Minibinder designs against a single-stranded DNA-binding protein

The target was a single-stranded DNA-binding protein from Ecdysozoa, and the binder had 78 residues. All structures and effects on binding described here were computed, not measured.

Target sequence: MPKTFLFEALRATSQYTPRVEKSINQVTLLGRVGAEPQKRGSEEHPVVVFSLATHTNSRLTSGEVQQRTEWHRISVFKPLLRDAVYQYMGKGQRVFVQGRLMYGDIVDANGVQRSTTTIVADDVIFLSKSSAAAEPEVESA

Starting design: GPDEEAERINRALRRELRWFLGPDIPLEGVRMVSFELRRDDDGDPVLAFYDRDGDEVLRIRSPARHLESYADSLREAL

Backbone model:
């Protein structure tokens, strides 16, 4: 039976979504927070932004090893995650981030277009305590 | 005066854009005194910035939820 017949049969059910092509937009980062997170936007459209450093080594043709640090700008929109990042994240903390790439562009006064890239966090896992952050005080009910 | 207010607005907008888009955004020579969230000719949301003459001097295209947060922050900074 050709695959076309199978797809036609599956369209008759409520669980089938024909012609939807799956894709993946996922970024995973493990690194250290560069500075205190910043809260921006408004009560209606809040966002928390922080930077994350990752390091790579590459070997030059000379045989030297060059270390590069790359900085990633992370935006957090999900309410509970955003609030946890703002309250608990501090400079130097080791964190795991899973998110998605989002693209935009800027056109300047001279008409020059440049791309922008932002990572939107879906999850952040704190792997170490920040040396700059105070621990939250535990209160009993 | 009007020139002092325009310069104050320009500095505030530049500072906020740096927070959202990073220090490398192309603002050299750009002076902004107003902005609006609007749609371009393709219907996509954009955040447009204007100089004192009303000429568009910078345009940012990004997902709508990002532009909404940017616009709100810009309004609160002024």
């Amino acid at each position: 039976m050709p695959k076309t017949f199978l797809f036609e049969a599956l369209r008759a059910t409520s669980q089938y979504t024909p012609r939807v092509e799956k894709s993946i937009n996922q970024v995973t980062l493990l690194g250290r927070v560069g500075a205190e997170p910043q809260k921006r936007g408004s009560e209606e459209h809040p966002v928390v932004v922080f930077s994350l450093a990752t390091h790579t080594n590459s070997r030059l043709t000379s045989g030297e090893v060059q270390q590069r640090t790359e900085w990633h700008r992370i935006s957090v929109f999900k309410p509970l995650l955003r609030d946890a990042v703002y309250q608990y994240m501090g400079k130097g903390q080791r964190v795991f981030v899973q998110g998605r790439l989002m693209y935009g562009d800027i056109v300047d006064a001279n008409g020059v277009q440049r791309s922008t890239t932002t990572i939107v966090a879906d999850d952040v896992i704190f792997l170490s305590k920040s040396s700059a952050a105070a621990e939250p005080e535990v209160e009993s009910a | 005066g009007p020139d002092e207010e325009a310069e104050r607005i320009n500095r505030a907008l530049r500072r906020e854009l740096r927070w959202f888009l990073g220090p490398d955004i192309p603002l050299e020579g750009v002076r902004m005194v107003s902005f609006e969230l609007r749609r371009d000719d393709d219907g996509d949301p954009v955040l447009a910035f204007y100089d004192r003459d009303g000429d568009e001097v910078l345009r940012i295209r990004s997902p709508a939820r990002h532009l909404e947060s940017y616009a709100d922050s810009l309004r609160e900074a002024l």

The binder lay across a site made mostly of strands. From its first helix, Glu16 formed a salt bridge with target Arg40, while Trp19 and Phe20 rested against the same arginine. Its third strand paired with the target backbone at Asp105, Val107 and Ala109, and binder Leu21, Ile25, Pro26 and Leu58 gathered around target Ile106. Its second helix ran from target Phe77 and Met102 to the loop spanning Gly41 to His45. Each design was made from, and compared with, the best so far, called the template.

The first design combined E16R, L58W and S69D. Binder Glu16 had paired with target Arg40, Leu58 had touched Ile106 and Asp108, and Ser69 had hydrogen-bonded to the His45 backbone. Under these mutations, predicted binding was far worse. No reliable pose emerged. An arginine facing Arg40 would replace attraction with repulsion, and tryptophan might crowd the strand pairing, but the causes could not be separated.

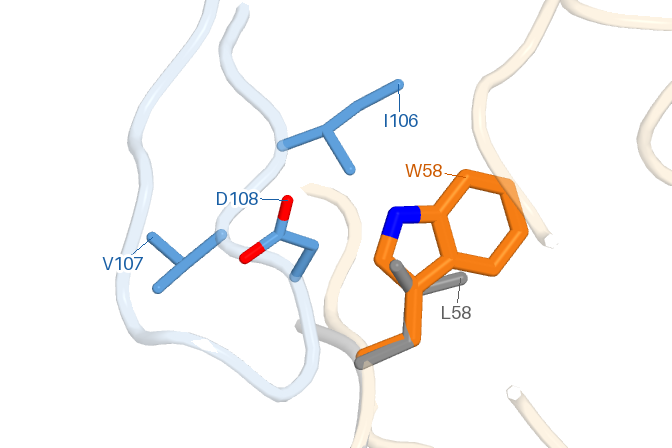
L58W laid onto the template's pose, with the old side chain gray, the new one orange and target Ile106, Val107 and Asp108 blue. The close-ups each come from a single predicted structure, whose polar contacts are dashed; the text follows the consensus of the predictions, so the two can differ.

The next design carried F20W, V57Q and D72N. Binder Phe20 had leaned on target Arg40, Val57 had paired with the Ala109 backbone, and Asp72 had hydrogen-bonded to Ser42 and His45, close to the like-charged Glu44. Note on this set: it greatly weakened predicted affinity. The binder had no dependable placement. Any relief from neutralizing Asp72 may have been outweighed by altered hydrogen bonds or by the other mutations.

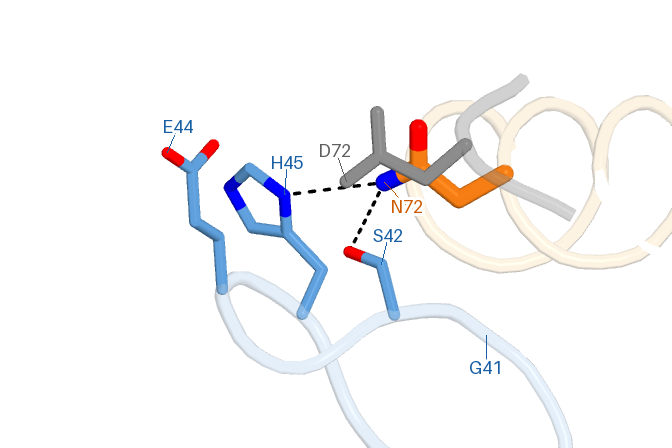
D72N beside target Gly41, Ser42, Glu44 and His45.

V30T and D72L followed, changing a binder loop valine with no lasting target contact and the same aspartate. Within the binder, these changes sharply decreased its expected affinity. The pose was again uncertain. Leucine cannot make the side-chain hydrogen bonds of Asp72, a plausible cause, although V30T might have disturbed the binder's own fold.

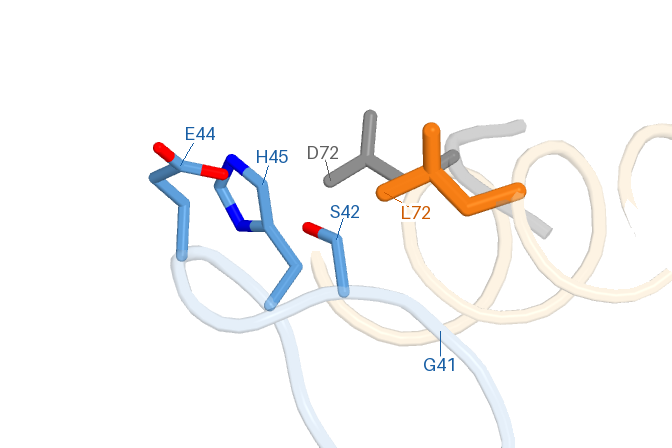
D72L with target Gly41, Ser42, Glu44 and His45.

E16R, L58D and S69G revisited the binder residues that met target Arg40, Ile106 and His45. Under this combination, modelled binding was much worse. No trustworthy complex formed. Besides the charge reversal at 16, aspartate at 58 would remove nonpolar cover from Ile106 and approach the acidic Asp108, while glycine would lose the serine hydroxyl and could loosen the helix. The starting design remained the template.

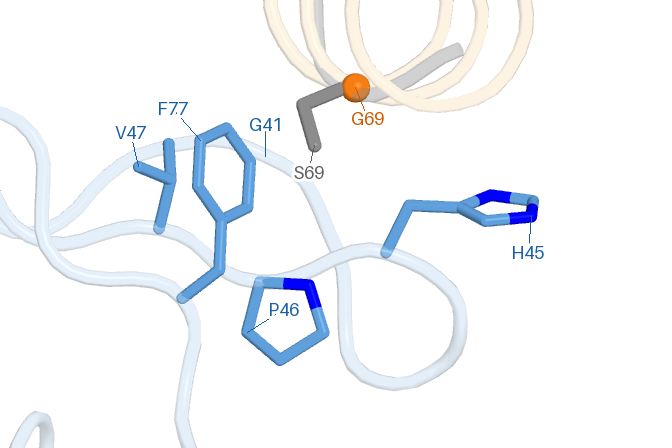
S69G laid onto the template's pose, near target Gly41, His45, Pro46, Val47 and Phe77.

R65W replaced a binder arginine that sat near the like-charged target Arg100. Note on R65W: it left predicted affinity about as it was. The tryptophan settled against target Phe77 and Met102, and binder Arg59 gained contact with Val107. These favorable-looking contacts did not account for the flat result, and the mutation was not kept.

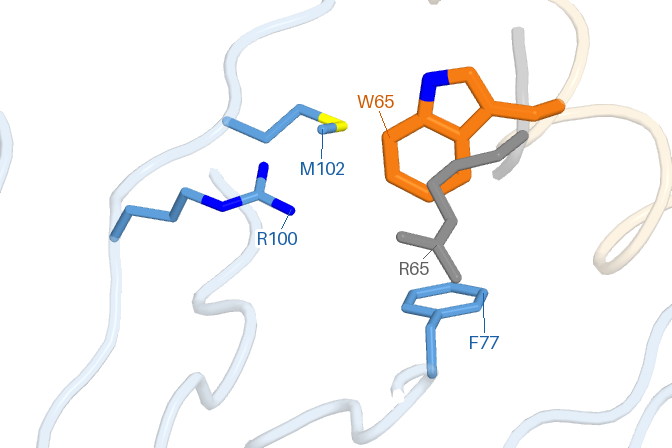
R65W among target Phe77, Arg100 and Met102.

S62Q lengthened a binder loop residue that had only grazed target Gly104. Within the binder, this change increased its predicted affinity. Gln62 hydrogen-bonded to target Thr116, suggesting that the longer side chain reached a partner that serine could not. Binder Asp72 also lost its close approach to target Glu44, though this returned in a later model. This design became the template.

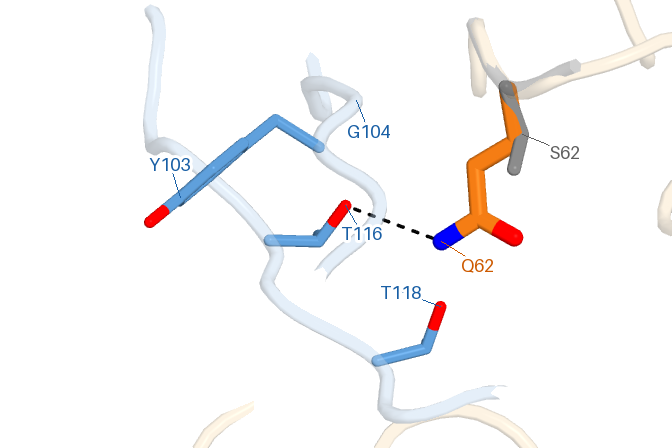
S62Q with target Tyr103, Gly104, Thr116 and Thr118.

A64L, R65Y and E76Q all lay in the binder's second helix. In the template, Ala64 had no regular target contact, Arg65 rested on target Phe77, and Glu76 just brushed Gly41. Under these mutations, computed binding was better. Tyr65 kept the Phe77 contact, Gln76 hydrogen-bonded to the Gly41 backbone, and Leu64 stayed clear of the target. A glutamine amide can donate a hydrogen bond where glutamate cannot, which may have helped. No mutation was isolated, and the earlier tryptophan result suggested that an aromatic ring at 65 need not be enough. All three were carried forward.

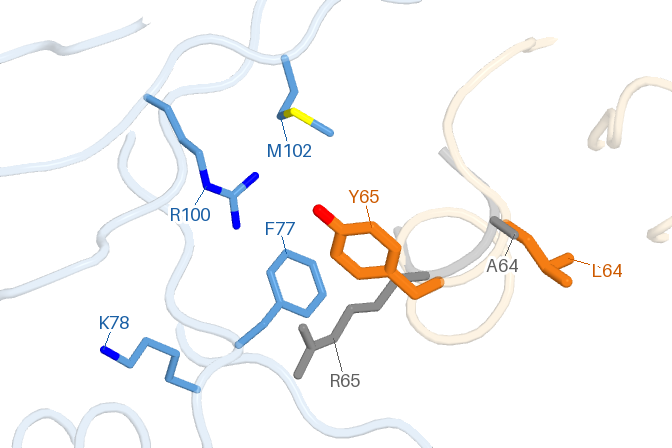
R65Y and A64L near target Phe77, Lys78, Arg100 and Met102.

D55N removed a charge from a binder loop residue that did not engage the target. Note on D55N: predicted affinity was essentially unchanged. Asn55 found no partner either, which probably explained the result, and the template stood.

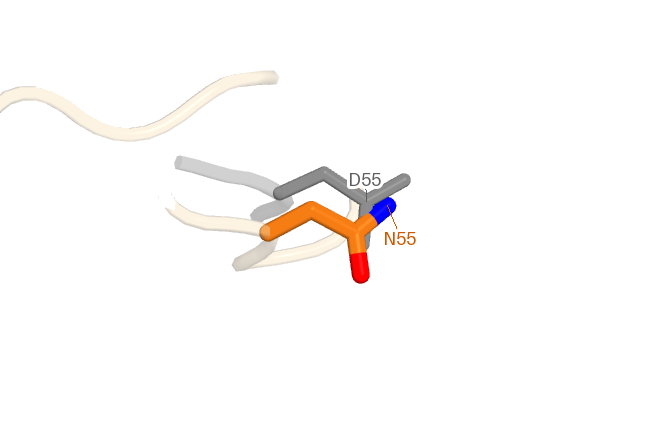
D55N, with no target residue near enough to draw.

E36R and H66M came next. Binder Glu36, in the first strand, was off the interface, whereas His66 sat against target Phe77, Met102 and Thr118. Within the binder, the pair increased its modelled affinity. Met66 touched the same residues, and Arg36 made no consistent contact. A flexible, nonpolar methionine may suit this largely hydrophobic patch better than histidine, but an indirect effect of the charge reversal could not be excluded. Both mutations entered the template.

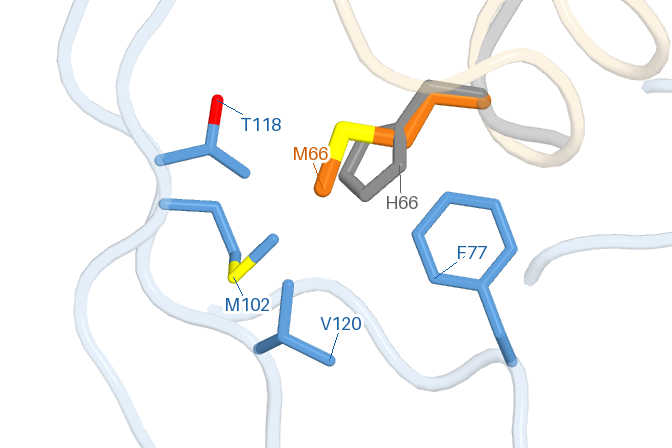
H66M against target Phe77, Met102, Thr118 and Val120.

P2D and R52Q changed the start of the binder's first helix and a loop, neither in sustained contact with the target. Under these mutations, predicted binding was about the same. The new side chains also stayed off the interface, so the added negative charge apparently mattered little. Neither was retained.

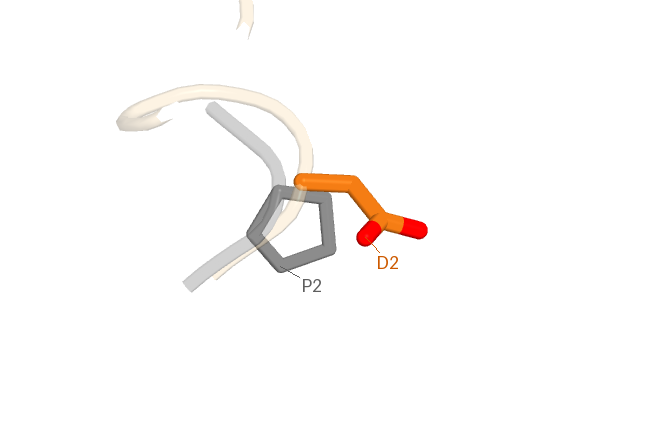
P2D, with no target residue within drawing range.

P2D was then combined with I9R and D55N, all at binder positions without a regular target partner. Note on this trio: it left expected affinity much as before. None of the replacements gained a partner, including the long arginine at 9, and the template was kept.

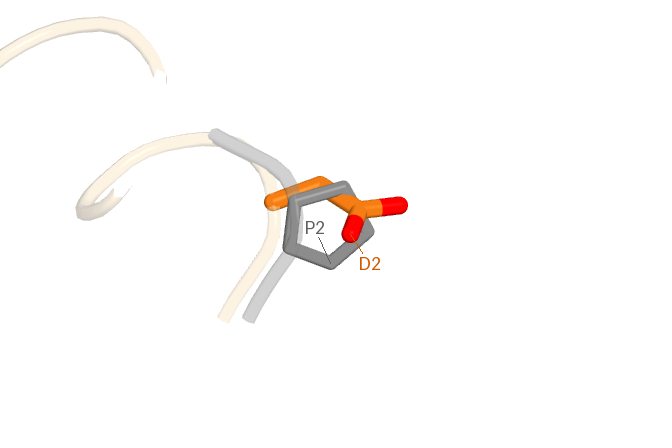
P2D in this design, without any target residue close enough to show.

D3E lengthened an acidic side chain near the binder's N-terminus, outside the interface. Within the binder, the change did not appreciably alter its predicted affinity. Glu3 kept the charge and still did not engage the target, so it probably had little to influence. It was dropped.

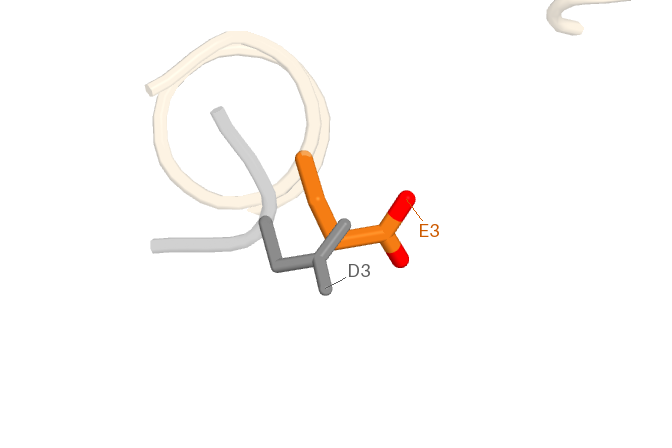
D3E, with no target residue near enough to appear.

Y70R and S73T returned to the binder's second helix, where Tyr70 skimmed target Thr118 and Ser73 lay against Arg40. Under this pair, computed binding was largely unaffected. Arg70 remained marginal, while Thr73 kept the Arg40 contact and added a hydrogen bond to the Gly41 backbone. That bond may have been worth little, or been offset by the loss of tyrosine. The template did not change.

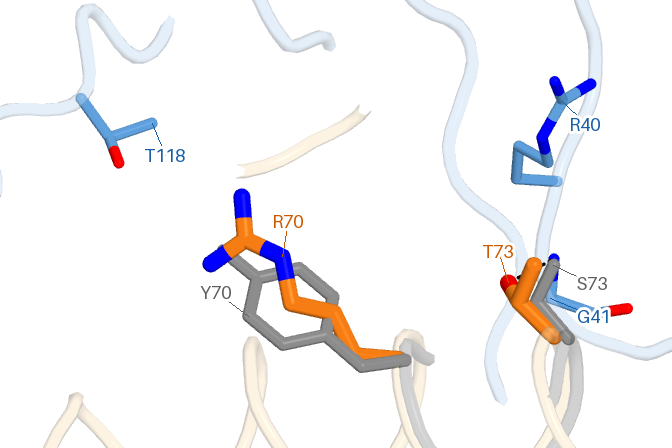
S73T and Y70R with target Arg40, Gly41 and Thr118.

D24E and D55N altered two binder loop aspartates that held no steady partner on the target. Note on these mutations: modelled affinity stayed roughly level. Neither replacement joined the interface, the likely reason, and neither was adopted.

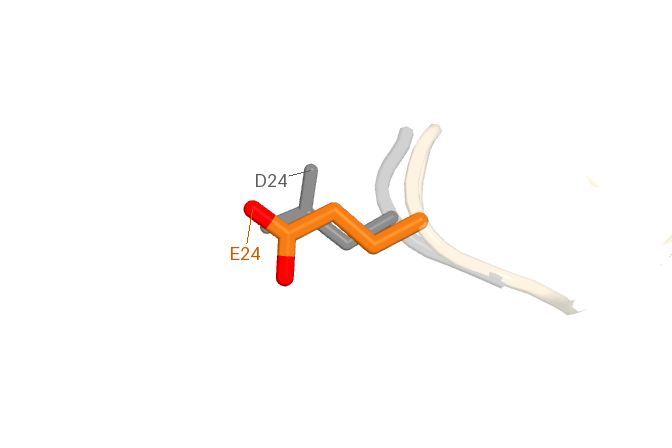
D24E, with no target residue close enough to draw.

A12I and R31E added bulk to the binder's first helix and reversed a loop charge, both at positions not bearing on the target. Within the binder, these changes made little difference to its predicted affinity. Ile12 and Glu31 formed no persistent contacts, so the interface presumably felt neither. The template was retained.

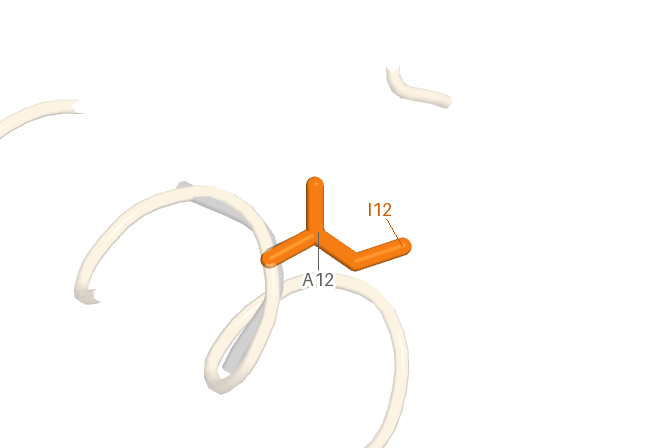
A12I, with no target residue in range to show.

L58M, R61D and D72E were made together. Binder Leu58 had touched target Ile106 and Asp108, Arg61 had formed a salt bridge with Asp105, and Asp72 had hydrogen-bonded to Ser42 and His45. Under these mutations, predicted binding was far worse. Met58 kept Ile106 but lost Asp108. Asp61 preserved the backbone pairing but set a negative charge beside Asp105. Glu72 still touched the target loop, without the hydrogen bonds, and binder Arg59 gained contact with Val107. The charge clash and lost hydrogen bonds were likely causes, in unknown proportions, and the design was set aside.

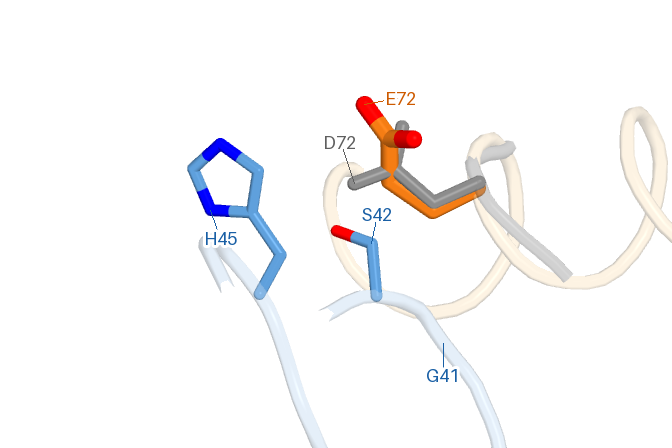
D72E beside target Gly41, Ser42 and His45.

The best design overall carried E36R, S62Q, A64L, R65Y, H66M and E76Q. Its predicted binding was far better than that of the starting design, and its interface was modelled with confidence.

Final design: GPDEEAERINRALRRELRWFLGPDIPLEGVRMVSFRLRRDDDGDPVLAFYDRDGDEVLRIRQPLYMLESYADSLRQAL

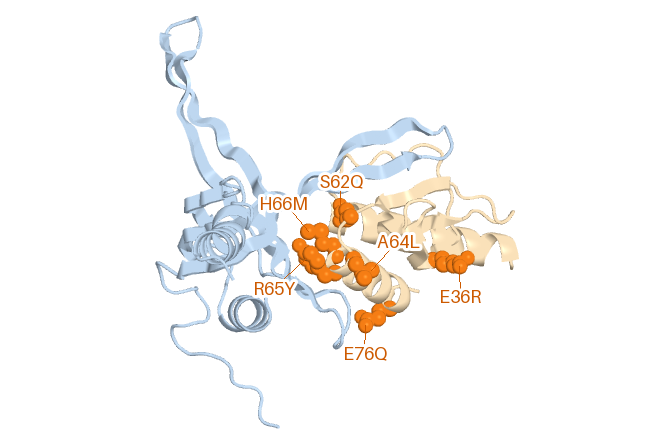
The final complex, with the target pale blue, the binder pale orange and side chains that differ from the start as orange spheres.

For this target, the predictions favored a binder strand paired with the backbone from Asp105 to Ala109, with nonpolar side chains at binder positions 21, 25 and 58 covering Ile106. They favored complementary charges, binder Glu16 against target Arg40 and Arg61 against Asp105, with aromatic Trp19 and Phe20 also lying on Arg40. The target's Gly41 to His45 loop was best served by hydrogen bonds from binder Ser69, Asp72 and Gln76, and its Phe77 and Met102 patch by Tyr65 and Met66. Glutamine at 62, reaching target Thr116, was the only gain traced to a single mutation.

The predictions argued against reversing the charge at 16 or 61 and against replacing Leu58, Ser69 or Asp72, even with similar residues at 58 and 72, although these positions were only changed in combinations. Designs that altered only residues away from the interface offered no predicted gain.